# A minibinder at the strand edge of a Corynebacterium regulator

The target is a helix-turn-helix transcriptional regulator from Corynebacterium, and the sequence used here may be a single domain of it.

Target sequence: MHPIIIDEDTGRRLFNTQECAAHIGVSPRTWANYHANNRTPTPVATWGKSAPLWDAEEVKHWHNNRPGSPIKK

Starting minibinder, 78 residues: SNSRSIIIRFIADDDDTISDDVIEKFKKIIEKFRKENGLYIKLEEKNKKIVDIIFDPPNGFDKLKEVYKELVKVVENQ

Predicted complex (target, then binder):
Amino acid sequence: MHPIIIDEDTGRRLFNTQECAAHIGVSPRTWANYHANNRTPTPVATWGKSAPLWDAEEVKHWHNNRPGSPIKK
Amino acid sequence: SNSRSIIIRFIADDDDTISDDVIEKFKKIIEKFRKENGLYIKLEEKNKKIVDIIFDPPNGFDKLKEVYKELVKVVENQ
Repeated sequence: MHPIIIDEDTGRRLFNTQECAAHIGVSPRTWANYHANNRTPTPVATWGKSAPLWDAEEVKHWHNNRPGSPIKK
Repeated sequence: SNSRSIIIRFIADDDDTISDDVIEKFKKIIEKFRKENGLYIKLEEKNKKIVDIIFDPPNGFDKLKEVYKELVKVVENQ
């Protein structure tokens, strides 16, 4: 059994830091560093004081288009 | 902003259902946070495979990560 995070109003899936990191194949610390350096999509929400949430589809599109992506566009 | 409701949806694996023991543990965790932090949290059993934990806006998001972690501990210990 596993949880997912959903925006109730839109039905869109959100990713936390761990989910973003897992999707692109980096550690959560690496993802947090990308975020701190303004190298991620803009979070669409926060939970807690410093727990960003991202739109899952935006993260997927960002990953496919970022410099050094292992998948050619 | 955090003006919208957030759902943490727990989904049982294909051959499993969500046990009553897990649901009761979730309810105890939610009640603890309601009492101690004034959070607006609901639990909805959608079916035998899906339970939603719903955080209503606008207040309470400062503890949402802690609630998430406590709920996940329940399923990791089963």

The site runs along the target's N-terminal strand, from M1 to the acidic stretch D7, E8 and D9, and includes a neighbouring hydrophobic surface around W47. The binder's first strand pairs with this edge through backbone hydrogen bonds to target H2, I4 and I6, while its second helix covers target P3, I5 and W47.

All structures and changes in binding described here come from computation, with nothing measured. Each mutant is built from, and compared with, the best design so far, called the parent sequence.

## The paired strand and the second helix

The binder replacement I8V leaves computed binding about the same. In the first strand, I8 rests against target W47, whereas the shorter valine only grazes target P3, I4 and I5. Binder Y68 also loses contact with W47, so the interface appears to tolerate some loosening here. The parent sequence keeps I8.

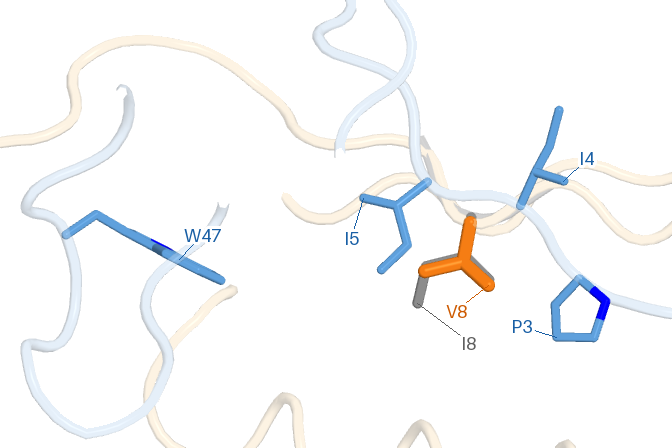
I8V beside target P3, I4, I5 and W47, with the old side chain in gray, the new one in orange and target residues in blue. These views use one predicted model apiece and draw its polar contacts as dashes; the text follows the consensus of the predictions, so the two can differ.

With R4H, R9N and V75F together, computed binding goes down. Histidine in the loop before the strand touches target D9 but gives up the salt bridge to D7. N9 and F75 keep their predecessors' partners. Although new contacts form with target H2 and P3, binder I11 loses its backbone hydrogen bond to H2 and its contact with I4. Frayed strand pairing may explain the drop, but no single replacement can be blamed, and none is kept.

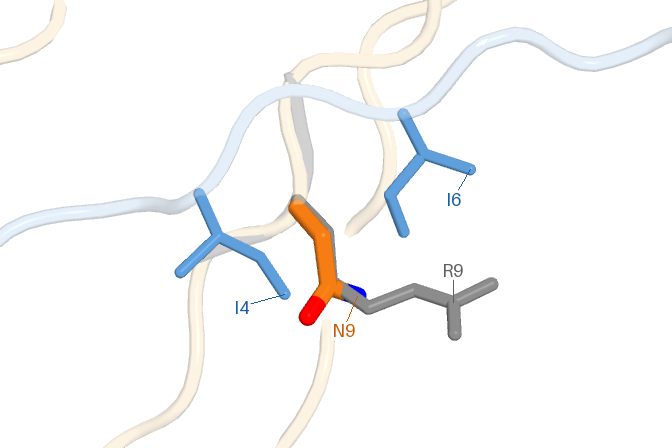
R9N with target I4 and I6.

K63E makes no appreciable difference to computed binding. Neither side chain at this second-helix position has a lasting contact with the target, which probably explains why reversing the charge matters so little. K63 stays.

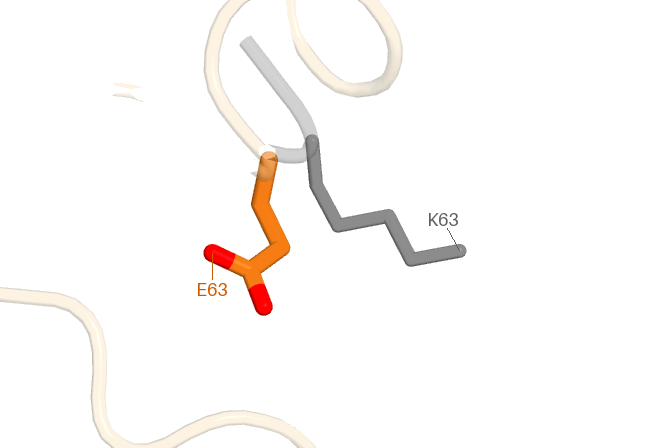
K63E, with no target residue near enough to be drawn.

Computed binding holds level when R4P is combined with I6L. Proline lies against target D7 and A45 but cannot form arginine's salt bridge. Leucine reaches target W47 and L53, where isoleucine only skimmed the surface. A loss and a gain may be cancelling, and the parent sequence is unchanged.

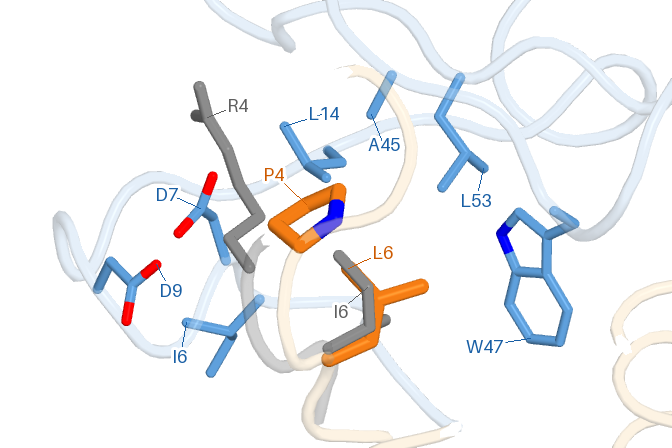
I6L and R4P among target residues including D7, A45, W47 and L53.

For D62A, computed binding is again about equal. This second-helix position is peripheral, with aspartate brushing target G48 and alanine brushing W47, so there seems little to gain or lose. Aspartate remains.

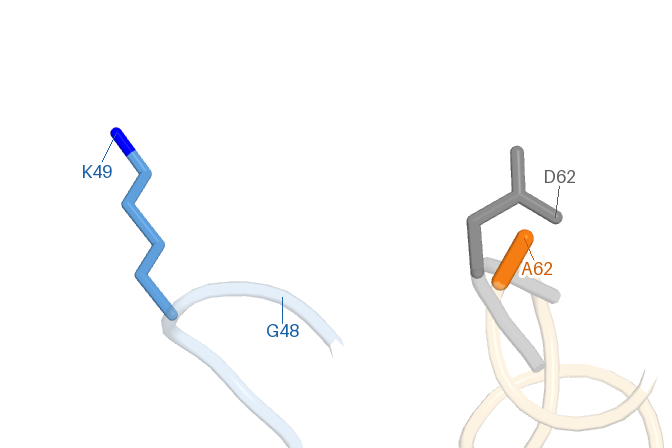
D62A near target G48 and K49.

F10I sends computed binding up. Both side chains sit against target M1 and P3, but the surroundings adjust: binder K65 meets target W47, and binder Q78 reaches M1 as I18 leaves it. Isoleucine branches at its beta carbon, a shape that favors strands, so it may support the paired segment better than phenylalanine. This mutant becomes the parent sequence.

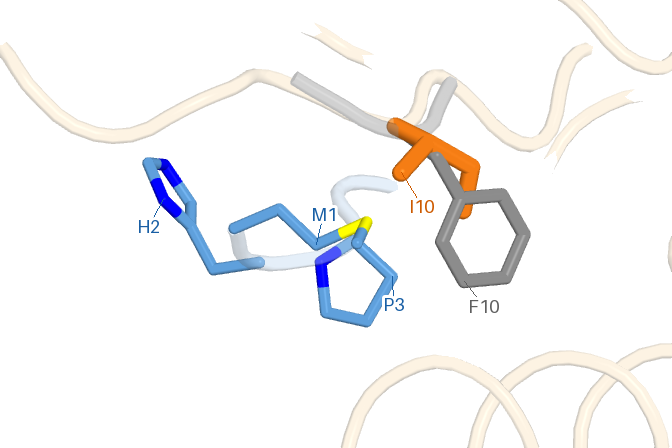
F10I with target M1, H2 and P3.

## The strand and its flanking loops

Pairing S5G with K27R leaves computed binding essentially where it was. Glycine gives up serine's side-chain hydrogen bond and packing with target E8 but preserves the backbone hydrogen bond, which may be the part that matters. Position 27, in the first helix, has no steady target partner either way. Neither replacement is adopted.

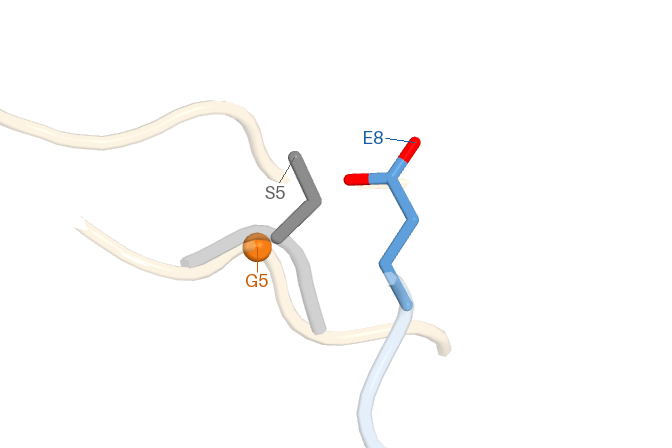
S5G next to target E8.

Computed binding goes down with I7L. Leucine retains the backbone hydrogen bond to target I6 and the contact with E8, and even adds packing against I6. However, binder R4 no longer lies against target D7, and S5 loses a hydrogen bond to E8. Moving the branch point away from the backbone plausibly unsettles the strand and adjoining loop. I7 is retained.

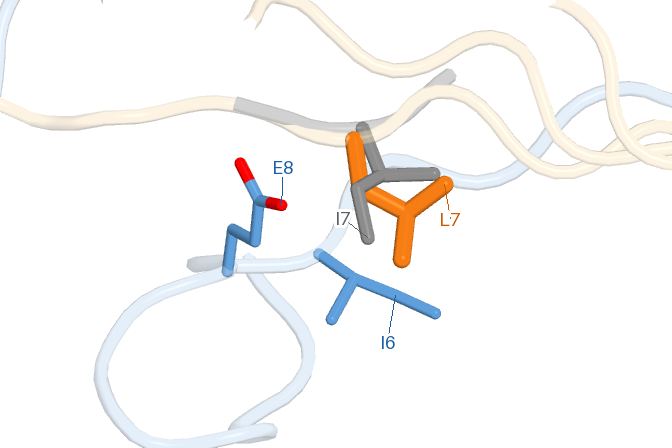
I7L with target I6 and E8.

In the mutant carrying R9V, D13W and K65M, computed binding goes down sharply. Valine still pairs with target I4 but cannot reach across to I6 as arginine does. Tryptophan leans on target M1 in place of aspartate's hydrogen bond to its backbone, and position 65 moves from target W47 to N16. Binder I11 also loses its hold on target H2 and I4, suggesting that this end of the pairing opens. The individual effects cannot be separated, and the mutant is discarded.

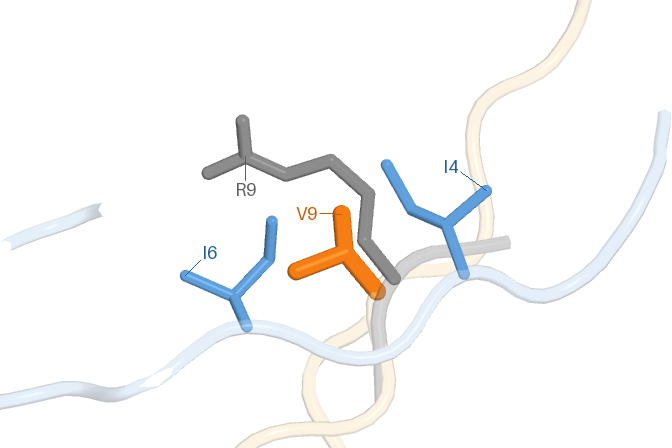
R9V beside target I4 and I6.

## Around target L14 and the acidic stretch

I6Y with E70D brings computed binding down. Tyrosine settles against target L14 and L53, making fuller contact than isoleucine, while position 70 in the second helix has no steady partner before or after. Elsewhere, packing is lost between binder R4 and target D7, and between binder K65 and target W47. Those losses might outweigh the gain, though E70D could also contribute. The pair is set aside.

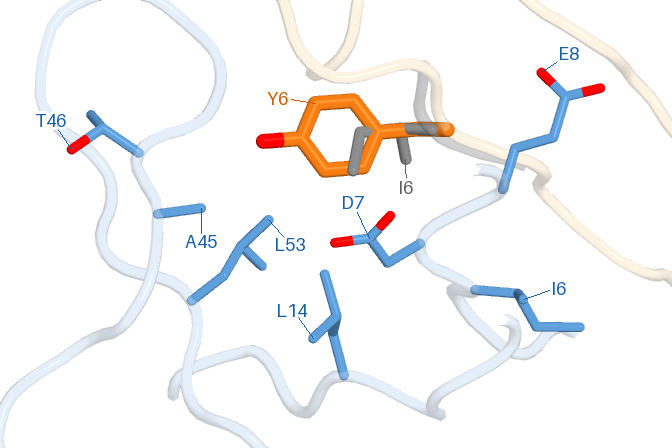
I6Y among target residues including L14, A45 and L53.

I6Y with D56K takes computed binding up. Tyrosine now lies on target L14 and W47. In the binder's third strand, D56 had placed a negative charge close to target E8, and lysine removes that repulsion while making only glancing contact. Binder I8 gains packing on W47, and Y68 hydrogen bonds to target N16, although R4 and K65 suffer the same losses as in the previous mutant. The comparison points toward charge relief, but neither replacement is tested alone. Both enter the parent sequence.

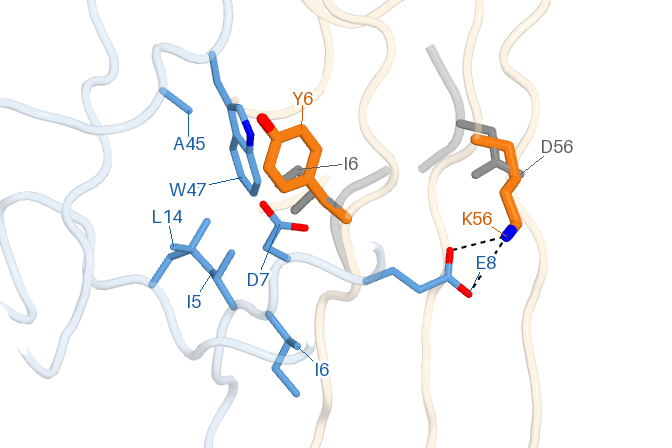
I6Y and D56K with target residues including E8, L14 and W47.

Combining S5G and K65D produces no clear shift in computed binding. Glycine keeps just the backbone hydrogen bond to target E8, dropping serine's other contacts with E8 and D9. Aspartate at position 65 maintains contact with target A51 and also touches W47, so a positive charge seems unnecessary there. The parent sequence stands.

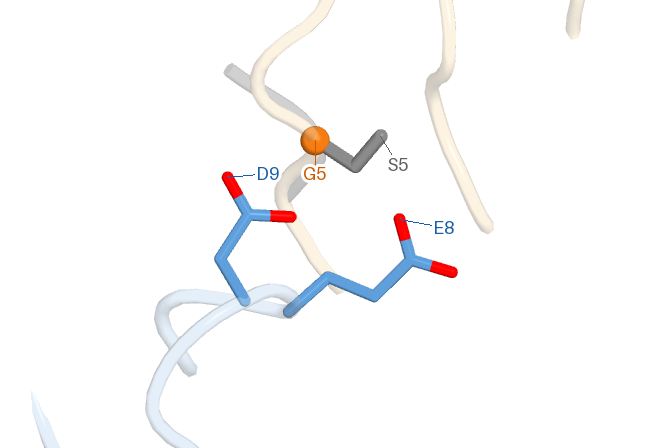
S5G beside target E8 and D9.

S5G alone likewise leaves computed binding steady. The same serine contacts disappear, the backbone bond to target E8 survives, and binder K56 closes in on E8. This isolates the replacement and suggests that the serine side chain is dispensable. With no gain, the mutant is not carried forward.

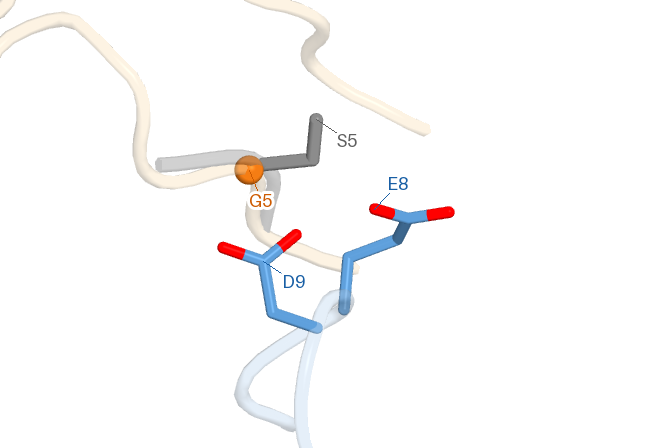
The single replacement S5G with target E8 and D9.

## Along the strand, from target M1 to D9

When R9L and D13Y are made together, computed binding goes down steeply. In the parent sequence, R9 spans target I4 and I6, and D13 hydrogen bonds to the backbone of M1. The mutant cannot be placed reliably on the target, so its contacts offer no explanation, and it is rejected. Both large drops so far put hydrophobic or aromatic residues at these two positions, hinting that at least one original side chain is important.

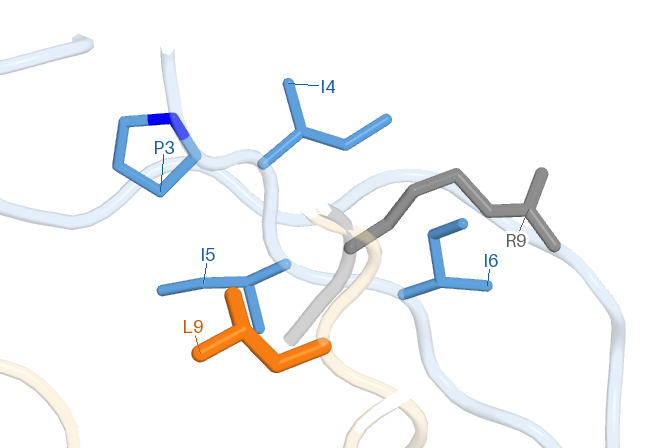
R9L, with the mutant laid onto the parent's pose, beside target P3, I4, I5 and I6.

When S5G, L39M and E76K are made together, computed binding goes up. Glycine again keeps only its backbone bond to target E8. Neither loop position 39 nor helix position 76 has steady target contact before or after, but binder R4 gains packing and a salt bridge with target D9. Since S5G alone was neutral on this parent, at least one of the other replacements probably contributes. E76K could make the binder more attractive to an acidic target, although the contacts do not establish that. All three join the parent sequence.

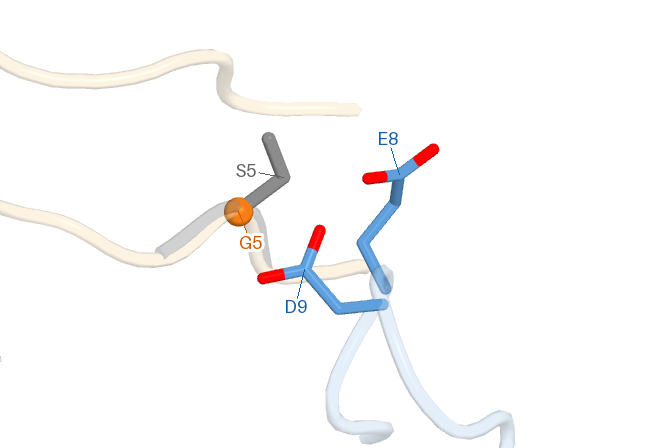
S5G in the triple mutant, with target E8 and D9.

I7M moves computed binding down. Methionine preserves the backbone bond to target I6 and the contact with E8, and adds packing on I6. Binder I54 also reaches E8, and K65 hydrogen bonds to target S50, so the contacts do not account for the decline. Like leucine, methionine lacks a beta branch, supporting the inference that this position benefits from isoleucine's strand preference. I7 stays.

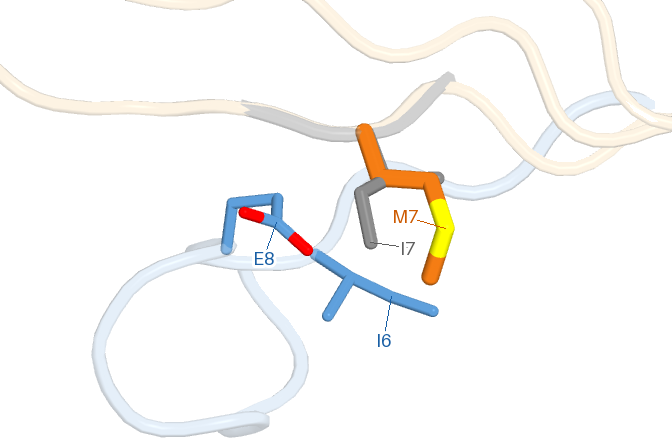
I7M with target I6 and E8.

Computed binding is about unchanged by I11V. Valine, also beta-branched, keeps the backbone bond and packing with target H2 but no longer reaches I4, and binder R4 loses packing on target D9. Intact pairing may matter more here than one extra methyl group. The parent sequence keeps isoleucine.

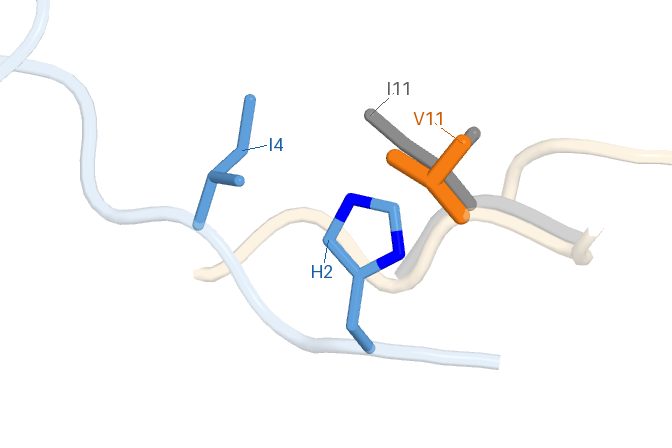
I11V beside target H2 and I4.

With Y6F, computed binding goes down. Phenylalanine keeps the ring's contacts with target L14, A45 and W47 and adds L53. Yet binder R4 trades its salt bridge with target D9 for a hydrogen bond to the backbone of V44, and binder F61 comes off W47. The tyrosine hydroxyl has no evident hydrogen-bond partner on the target, so it may act indirectly by positioning its neighbours. Y6 is retained.

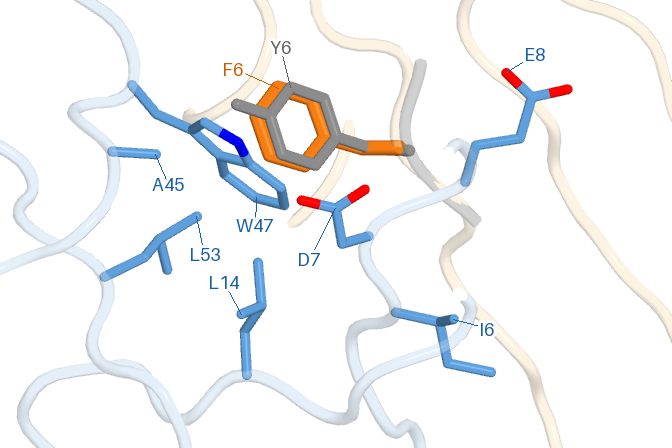
Y6F among target residues including L14, A45, W47 and L53.

## The whole interface

The best design carries S5G, I6Y, F10I, L39M, D56K and E76K. Its computed binding is far above that of the start, and its interface is predicted with confidence.

Final sequence: SNSRGYIIRIIADDDDTISDDVIEKFKKIIEKFRKENGMYIKLEEKNKKIVDIIFKPPNGFDKLKEVYKELVKVVKNQ

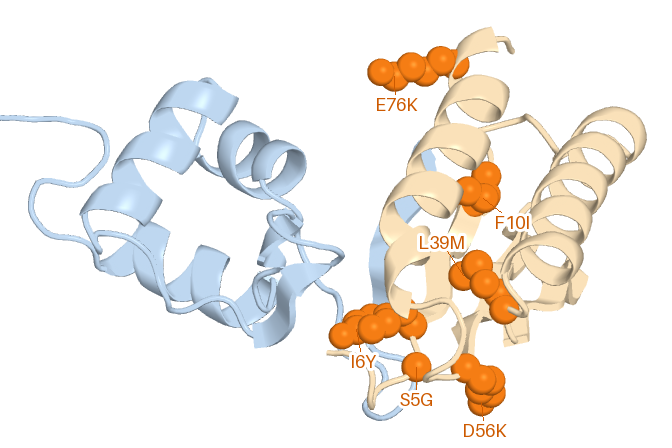
The final complex, with the target in pale blue, the binder in pale orange and side chains that differ from the start as orange spheres.

The predictions favor a binder that extends the target's sheet, with binder positions 5, 7, 9 and 11 making backbone hydrogen bonds to target E8, I6, I4 and H2. Beta-branched hydrophobic residues suit this strand: isoleucine is preferred at 7 and 10, and valine is tolerated at 8 and 11. Position 5 can do without a side chain. Target W47 is covered by binder Y6, I8, F61, L64 and Y68, with tyrosine favored over phenylalanine at 6. Near the acidic stretch, the favored design offers positive charge, with R4 bridging to target D7 and D9, and K56 to E8.

The predictions argue against leucine or methionine at binder position 7, against replacing R9 and D13 together with hydrophobic or aromatic residues, and, less directly, against a negative charge facing target E8. Added contacts alone are a poor guide, since computed binding can still go down when the strand pairing or the interactions with the acidic stretch give way.